Editing a nanobody against a Methanobacterium TetR-family regulator

The target is a TetR-family transcriptional regulator from Methanobacterium, possibly just one domain of it.

Target sequence: MDAKDKKNRILDAALKLFNDKGIDNTSTSLISKEAGVATGTLYIYFETKVDLITELGKSIQEESLESFRDLIGSSAGHSSLKKYWLDKVEWGVNNPDKHKFMLQFKSSPYNKNIELKIPDHEEKLTNFIKNGIEAKVLKDLSPKYVSKFFSNHVTFTVEYIIHTNTRERERFFETFYDGIKHE

Starting nanobody, numbered sequentially along the chain: EVQLVESGGGLVQPGGSLRLSCAASGRPFNIFRQGWYRQAPGKGRELVAGIFDQRDVIGYADSVKGRFTISRDNAKNTLYLQMNSLRPEDTAVYYCAFVERMDDNPPTNRYRYWGQGTLVTVSS

Computed backbone of the complex, before any changes:
């Protein structure tokens, strides 16, 4: 069995179990059993449980941020926000297990000091929004507040779509945008 | 002030065997993890065999599984690596490492001790 394949099986097993039982309630021995590897093999790939949690969280967070790469240096407006919002919502709807895990991970102490491929990504998102406010496209609100509102609205919308199986997207986005657009 | 000294390296022909030793000295300490790492020329340091947790959970990298055996002599406070069926790609500086259990919180690598290494050369 290829070493890369074993590592991925461990990460997949961890994702499943962290969602089923919670991060703190899931032992490495249970993860190794679910992955079909000896516990010693798990420790060859992940020296600690914290290392495993961190690598899983980093990997998923980088996936969820991939569409933001195109927005770096630009300005938030209807078109750019709609594209990014739709990309984020569709990612979450198509990856419900990863979406669920990220809710636990982002609020956990394990999310501290994570180095992502897009350095300072939270600051860059805030600047994207700030540019739209300075251009009088968006309301004069705190860019950090609008950024959190965006992220929470995406999260709420993903969970609503998963629960109801609605095909609606456009009206959900317009509800968010109407809340922040300049008069 | 924990000190680790490796020994047993040397030159050996392919298919040969060597036994590495890692003697720990200094103040008594509770071992959380212990293992053998190796660093081949131009490569990073990799963990090849380990004894994890107080329950003696043992693991091996795929590249050495079935050929290497890690063991410990608690009376001598010594960690061993028996290396059989050696191959040219096993050529590396081998290091032992111990991680001390310092508290009752989740495990960390904060108190890791390294030996200075012993060279193993597998060459015809």
């Amino acid at each position: 069995m290829d070493a890369k394949d074993k590592k991925n099986r461990i990460l997949d097993a961890a994702l499943k179990l962290f969602n089923d039982k919670g991060i703190d309630n899931t032992s490495t021995s249970l993860i190794s059993k679910e992955a079909g590897v000896a516990t010693g093999t798990l420790y060859i790939y992940f020296e600690t449980k914290v290392d495993l949690i961190t690598e899983l969280g980093k990997s998923i967070q980088e996936e969820s941020l991939e569409s933001f790469r195109d927005l770096i240096g630009s300005s938030a407006g209807h078109s750019s926000l709609k594209k990014y919002w739709l990309d984020k919502v569709e990612w979450g709807v198509n990856n419900p297990d990863k979406h669920k895990f990220m809710l636990q991970f982002k609020s956990s102490p394990y999310n501290k000091n994570i180095e992502l491929k897009i350095p300072d990504h939270e600051e860059k998102l805030t600047n994207f929004i700030k540019n739209g406010i300075e251009a009088k496209v968006l309301k004069d609100l705190s860019p950090k507040y609008v950024s959190k509102f965006f992220s929470n609205h995406v999260t709420f919308t993903v969970e609503y779509i998963i629960h109801t199986n609605t095909r609606e997207r456009e009206r959900f986005f317009e509800t968010f945008y109407d809340g922040i657009k300049h008069e | 002030e924990v000190q680790l000294v490796e020994s047993g390296g040397g030159l050996v022909q392919p298919g040969g065997s060597l036994r590495l030793s890692c003697a720990a000295s200094g103040r008594p300490f509770n071992i959380f993890r212990q293992g053998w790492y190796r660093q081949a020329p131009g490569k990073g340091r990799e963990l090849v065999a380990g004894i994890f947790d107080q329950r003696d959970v043992i693991g091996y990298a795929d590249s050495v599984k079935g050929r290497f055996t890690i063991s410990r002599d608690n009376a001598k406070n010594t960690l061993y690596l028996q290396m059989n069926s050696l191959r040219p790609e096993d050529t590396a500086v081998y290091y032992c490492a111990f991680v001390e259990r310092m508290d009752d919180n989740p495990p960390t690598n904060r108190y890791r001790y390294w030996g200075q290494g012993t060279l193993v050369t597998v060459s015809s």

Every structure and binding effect here is a computed prediction, however plausible it sounds, and none has been measured.

The first mutant puts tyrosine in place of the nanobody's Phe52, in CDR2. The starting design, our baseline for now, cannot be placed reliably on the target, so Phe52 has no known partners. If this edit is introduced, binding is predicted to weaken. The complex remains uncertain with the added hydroxyl, and the baseline stays.

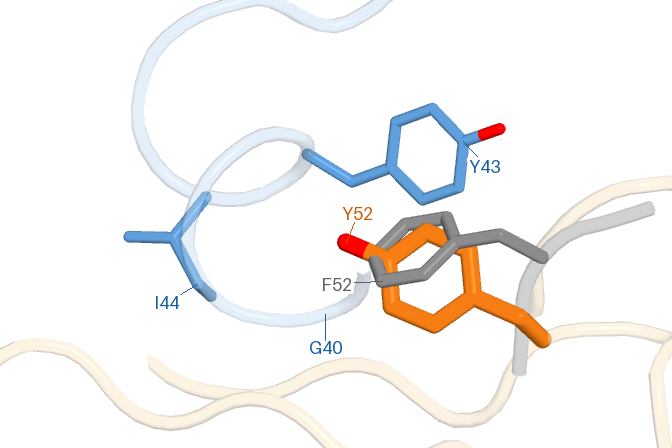
Tyrosine in place of Phe52 near target Gly40, Tyr43 and Ile44, with the old side chain gray, the new one orange and target residues blue. Throughout, dashed lines are the polar contacts of just the one model drawn; the text follows the consensus of the predictions, so the two can differ.

Now combine that tyrosine with lysine in place of Arg33, in CDR1, another residue without established contacts. The binder bearing both edits underperforms the baseline in the prediction. Lysine keeps the positive charge at 33, and there is still no dependable binding arrangement to interpret.

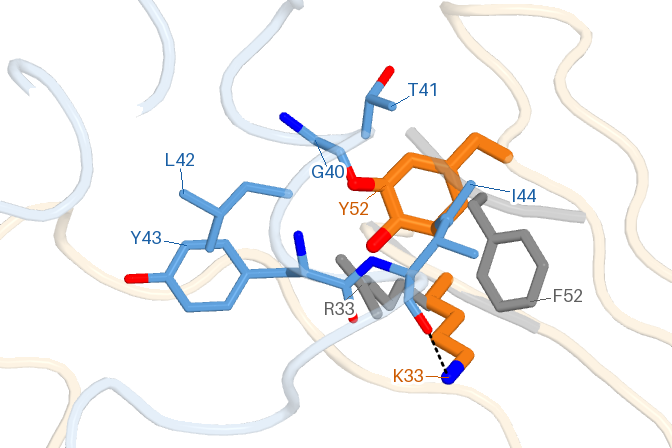
Tyr52 and Lys33, with the old binder overlaid, near target Gly40, Tyr43 and Ile44.

Take leucine in place of Phe52 together with aspartate in place of Asn109, in CDR3, neither having known partners. For predicted binding, the pair makes the binder inferior to the baseline. One edit removes a ring and the other adds a negative charge, but their effects cannot be separated.

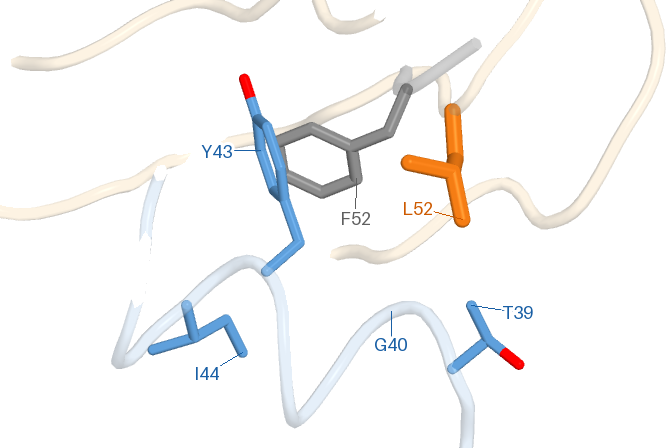
Leucine in place of Phe52, near target Thr39, Gly40, Tyr43 and Ile44.

Another mutant has only threonine in place of Phe52. If this small polar residue goes in, binding is expected to weaken. The nanobody's position on the target stays unresolved.

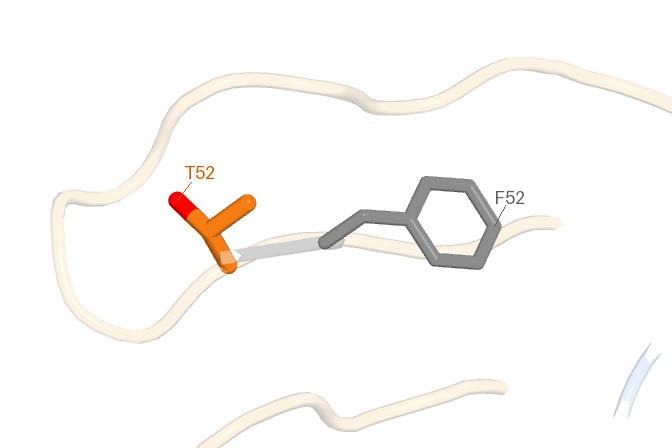
Threonine in place of Phe52, with the old binder overlaid and no target residue close enough to draw.

Methionine in place of Phe52 keeps the hydrophobic character in a flexible chain. The binder bearing it is predicted to underperform the baseline, again without a trustworthy complex to explain why.

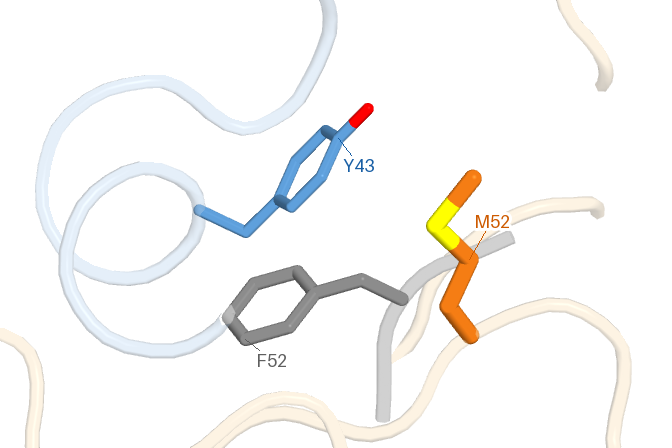
Methionine in place of Phe52, near target Tyr43.

Asparagine in place of Phe52 trades the ring for a polar amide. In modelled binding, this leaves the binder inferior to the baseline, and still unplaced. Phenylalanine has fared better than each replacement, so its plain aromatic ring may matter, though no contacts show this yet.

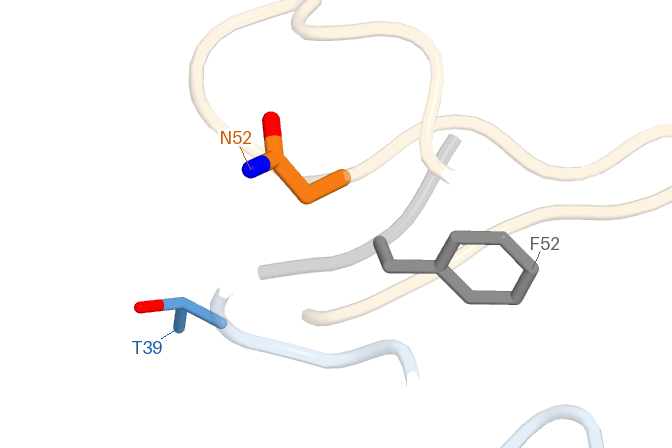
Asparagine in place of Phe52, with the old binder overlaid, near target Thr39.

Consider valine in place of Arg33, which has no defined contacts in the baseline. If valine is introduced, predicted binding improves greatly. A credible complex appears, with Val33 resting against target Glu47. Arginine might seem the natural partner for a glutamate, but its long, charged side chain probably obstructs a close fit that compact valine allows. This mutant becomes the baseline.

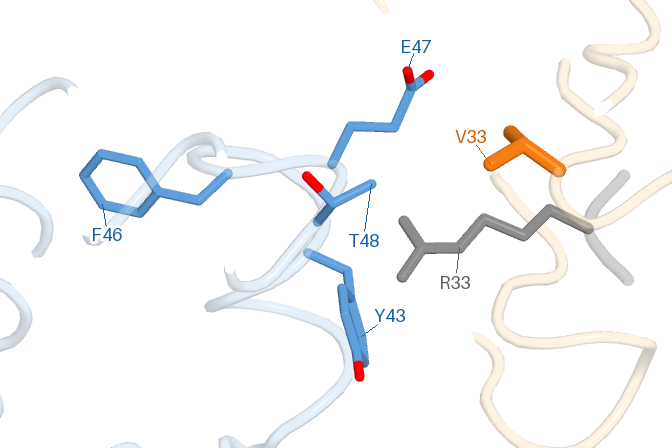
Valine in place of Arg33, near target Tyr43, Phe46, Glu47 and Thr48.

In CDR3, try tyrosine in place of Arg110, which forms salt bridges with target Glu47 and Asp51. The binder bearing this edit is predicted to perform about like the baseline. The new ring lies against target Thr48 and Val50, and the nanobody's Tyr37, Leu47 and Phe52 pack against target Glu47 while Val33 loses that contact. The added packing seems to roughly offset the lost charge pairs. The edit is not kept.

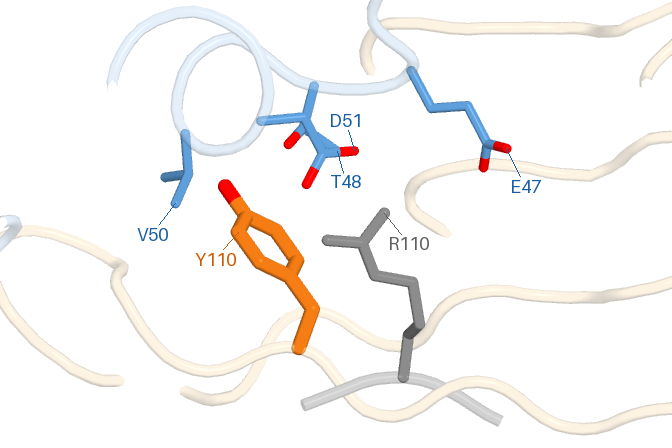
Tyrosine in place of Arg110, near target Glu47, Thr48, Val50 and Asp51.

Also in CDR3, take lysine in place of Val99 and alanine in place of Thr108. The old residues only graze target Glu47 and Val50, respectively. For predicted binding, the pair makes the binder superior to the baseline. Lys99 forms salt bridges with target Glu47 and Asp51, taking them over from Arg110, while Ala108 still just brushes Val50. The nanobody's Leu47 and Phe52 gain packing on target Glu47, and its Pro106 on target Pro109. A positive charge well placed between two acids is a plausible reason, but neither edit is tested alone. Both join the baseline.

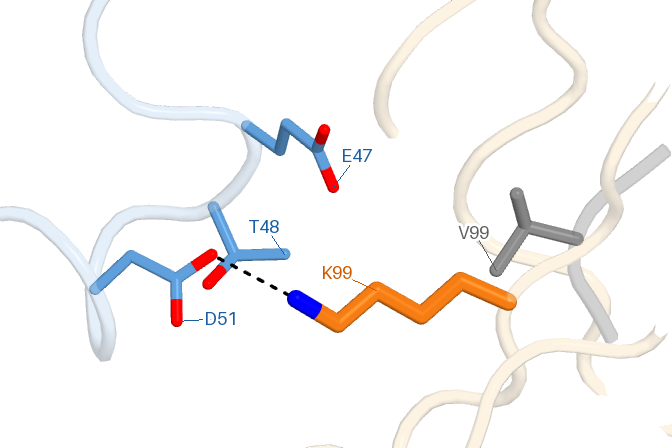
Lysine in place of Val99, near target Glu47, Thr48 and Asp51.

The next mutant has lysine in place of Arg55, in CDR2, and valine in place of Pro106, in CDR3. Arg55 lightly touches target Thr28, Ser29 and Tyr43, while Pro106 sits against target Pro109 and Lys112. If both edits are made, binding is expected to weaken. Neither new residue holds a lasting contact, and packing is also lost between Val33 and target Glu47 and between the nanobody's Asp53 and target Tyr43. Losing proline's rigidity may loosen the loop, although the lysine could also be responsible.

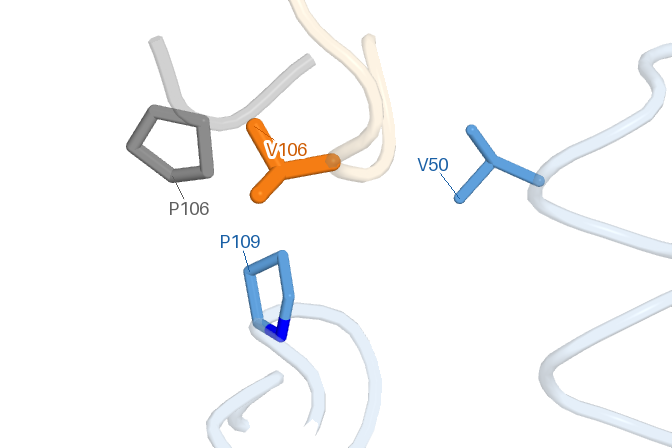
Valine in place of Pro106, with the old binder overlaid, near target Val50 and Pro109.

Now pair alanine in place of Pro106 with arginine in place of Gly59, a CDR2 residue that skims target Gly40 and Ile44. The binder bearing these edits falls far below the baseline in the prediction, and can no longer be placed with confidence. There may be no room for arginine where glycine approaches the target helix, and the proline's packing is given up at the same time.

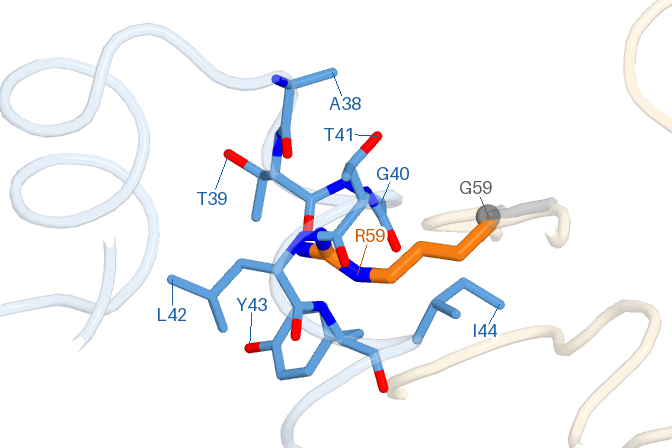
Arginine in place of Gly59, overlaid on the baseline complex, near target Thr39, Gly40, Tyr43 and Ile44.

Take serine in place of Arg55, with its light contacts, and arginine in place of Pro107, which nestles against target Pro109 and Tyr110. In modelled binding, this combination is inferior to the baseline. Ser55 finds no steady partner, and Arg107 only grazes target Pro109 and Asn113. A compact proline probably suits those two target rings better than a long charged chain, though the serine may share the cost.

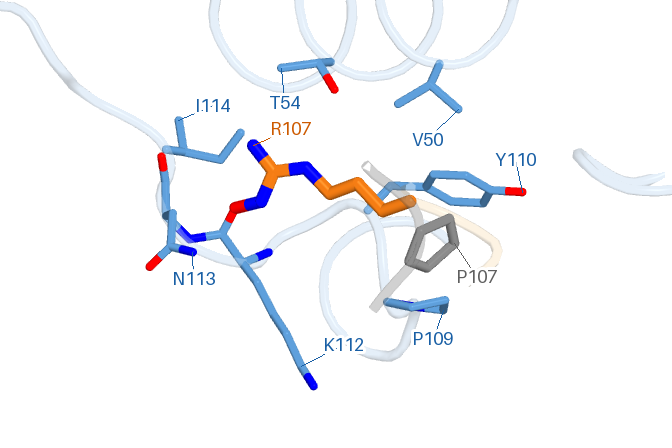
Arginine in place of Pro107, near target Val50, Pro109, Tyr110 and Asn113.

Another mutant carries aspartate in place of Val33 and glutamate in place of Asp53, residues that pack against target Glu47 and Tyr43, respectively. If these are introduced, predicted binding weakens sharply, and the complex becomes uncertain. Asp33 would put a negative charge beside the target's glutamate, which is likely unfavorable, and the longer acid at 53 may also fit poorly.

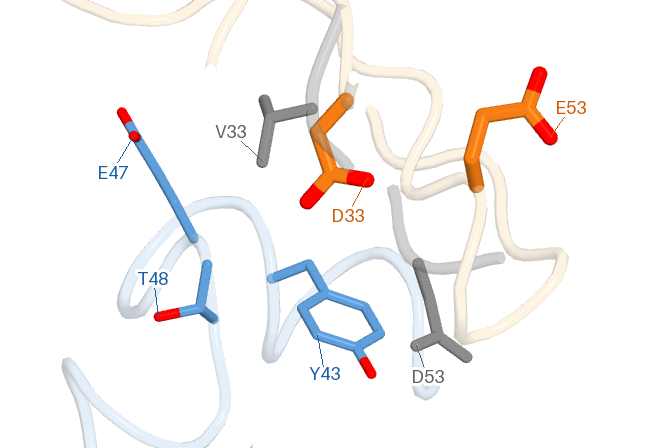
Asp33 and Glu53, overlaid on the baseline complex, near target Tyr43, Glu47 and Thr48.

Try glycine in place of Val33 with threonine in place of Phe52. Both old residues contact target Glu47, and Phe52 also covers Tyr43 and Ile44. The binder bearing the pair is predicted to underperform the baseline by a wide margin, with no reliable placement. Shrinking both side chains presumably removes much of the nonpolar surface that seats the nanobody.

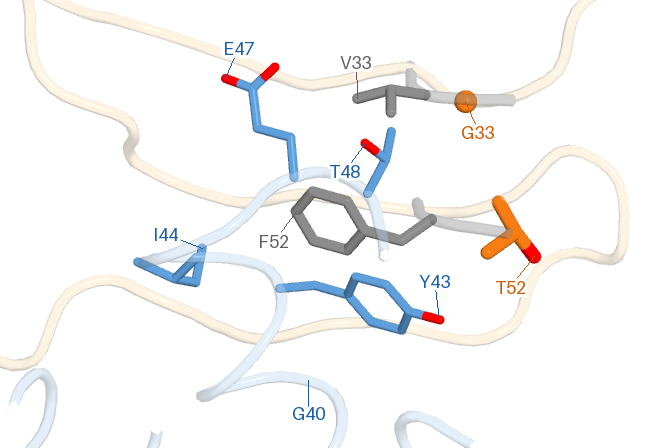
Gly33 and Thr52, overlaid on the baseline complex, near target Tyr43, Ile44 and Glu47.

Tyrosine in place of Arg110 comes up again, this time on the baseline containing Lys99, where the arginine has no stable target contact. For predicted binding, the edit makes the binder superior to the baseline. The tyrosine packs against target Thr48, while Val33 eases away from Glu47. With Lys99 serving the two acids, the ring apparently adds packing without costing salt bridges, so the value of an edit can depend on its neighbors. It is carried into the baseline.

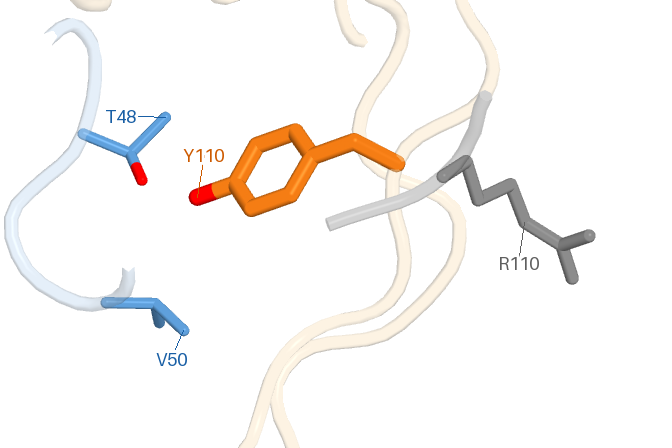
Tyrosine in place of Arg110, near target Thr48 and Val50.

In CDR1, take tyrosine in place of Phe32, which rests on target Thr48, and leucine in place of Val33, now only brushing target Glu47. If both go in, binding is expected to weaken. Tyr32 keeps the Thr48 contact and hydrogen bonds to the backbone of Glu47, and Leu33 packs against Glu47, but Lys99 loses its salt bridge to target Asp51. That loss may outweigh the new contacts.

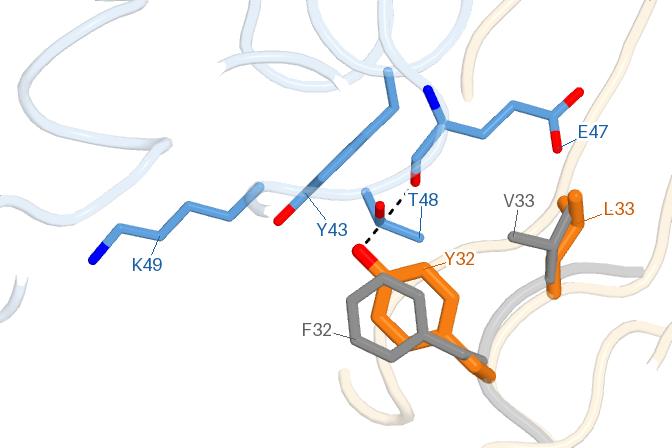
Tyr32 and Leu33, near target Tyr43, Glu47, Thr48 and Lys49.

Leucine in place of Val33 is then tested alone, starting from the same faint contact with target Glu47. The binder bearing it underperforms the baseline in the prediction. Leu33 hardly touches Glu47, and although Phe32 gains packing on target Tyr43, the bridge from Lys99 to target Asp51 disappears again. Both leucine mutants share this loss, which suggests that extra bulk at 33 disturbs the charge pairing.

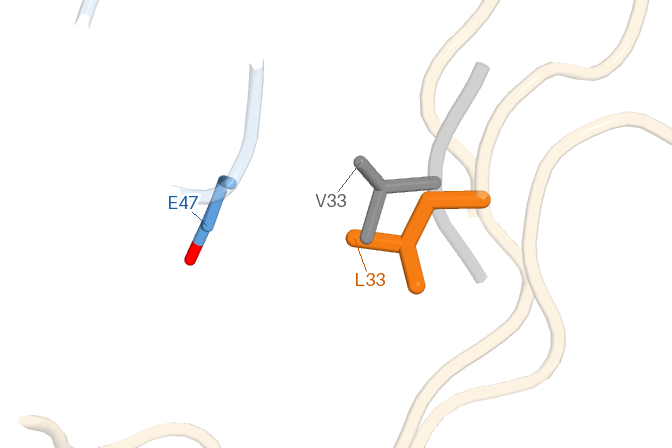
Leucine in place of Val33, near target Glu47.

Consider phenylalanine in place of the nanobody's Tyr110, which packs against target Thr48. In modelled binding, this puts the binder on par with the baseline. Phe110 makes the same contact, so the ring seems to matter more than the hydroxyl. Tyrosine stays.

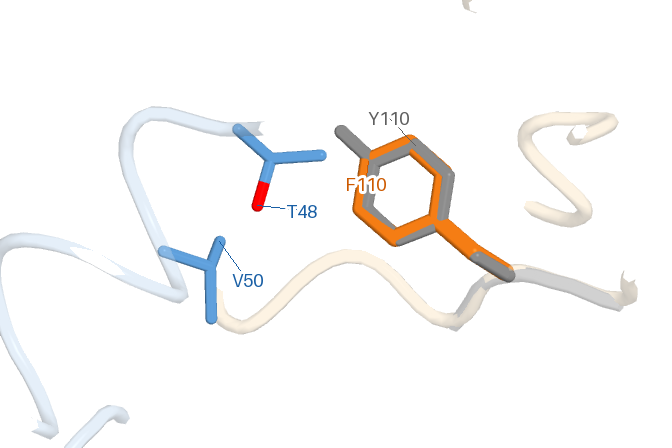
Phenylalanine in place of the nanobody's Tyr110, near target Thr48 and Val50.

The best design overall has valine in place of Arg33, lysine in place of Val99, alanine in place of Thr108 and tyrosine in place of Arg110. It is predicted to bind far better than the start, with moderate confidence in the interface.

Final nanobody: EVQLVESGGGLVQPGGSLRLSCAASGRPFNIFVQGWYRQAPGKGRELVAGIFDQRDVIGYADSVKGRFTISRDNAKNTLYLQMNSLRPEDTAVYYCAFKERMDDNPPANYYRYWGQGTLVTVSS

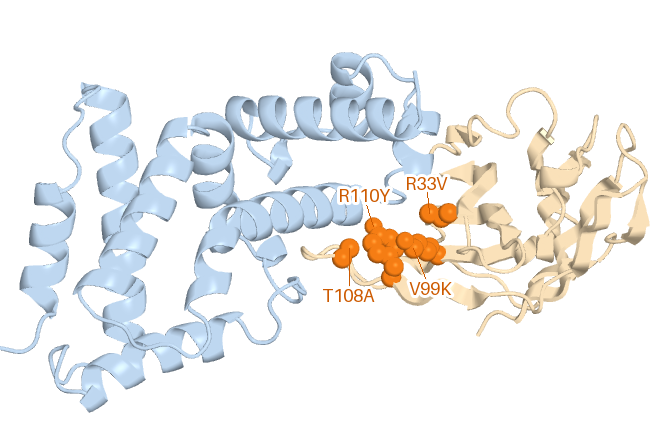
The final complex, with the target pale blue, the nanobody pale orange and the changed side chains as orange spheres.

The predictions favor a binder built around the target's Glu47 and Asp51. Lys99 pairs with both, while the nanobody's Arg112 adds a salt bridge and its Tyr37 a hydrogen bond to Glu47. Nonpolar packing surrounds these charges: Phe52 covers target Tyr43, Ile44 and Glu47, helped by Leu47 and Val57, and Phe32 and an aromatic ring at 110 lie on target Thr48. The nanobody's Pro107 fits against target Val50, Pro109 and Tyr110, its Asp53 hydrogen bonds to target Tyr43, and its Asp62 pairs with target Lys6.

At position 33 the predictions favor compact, hydrophobic valine over arginine or leucine. They also argue for keeping Phe52 and, less firmly since the evidence comes from paired edits, Gly59, Pro106 and Pro107. Avoid an acid or a bare glycine at 33, with the same caveat, and be wary of any added contact that costs Lys99 its bridge to target Asp51.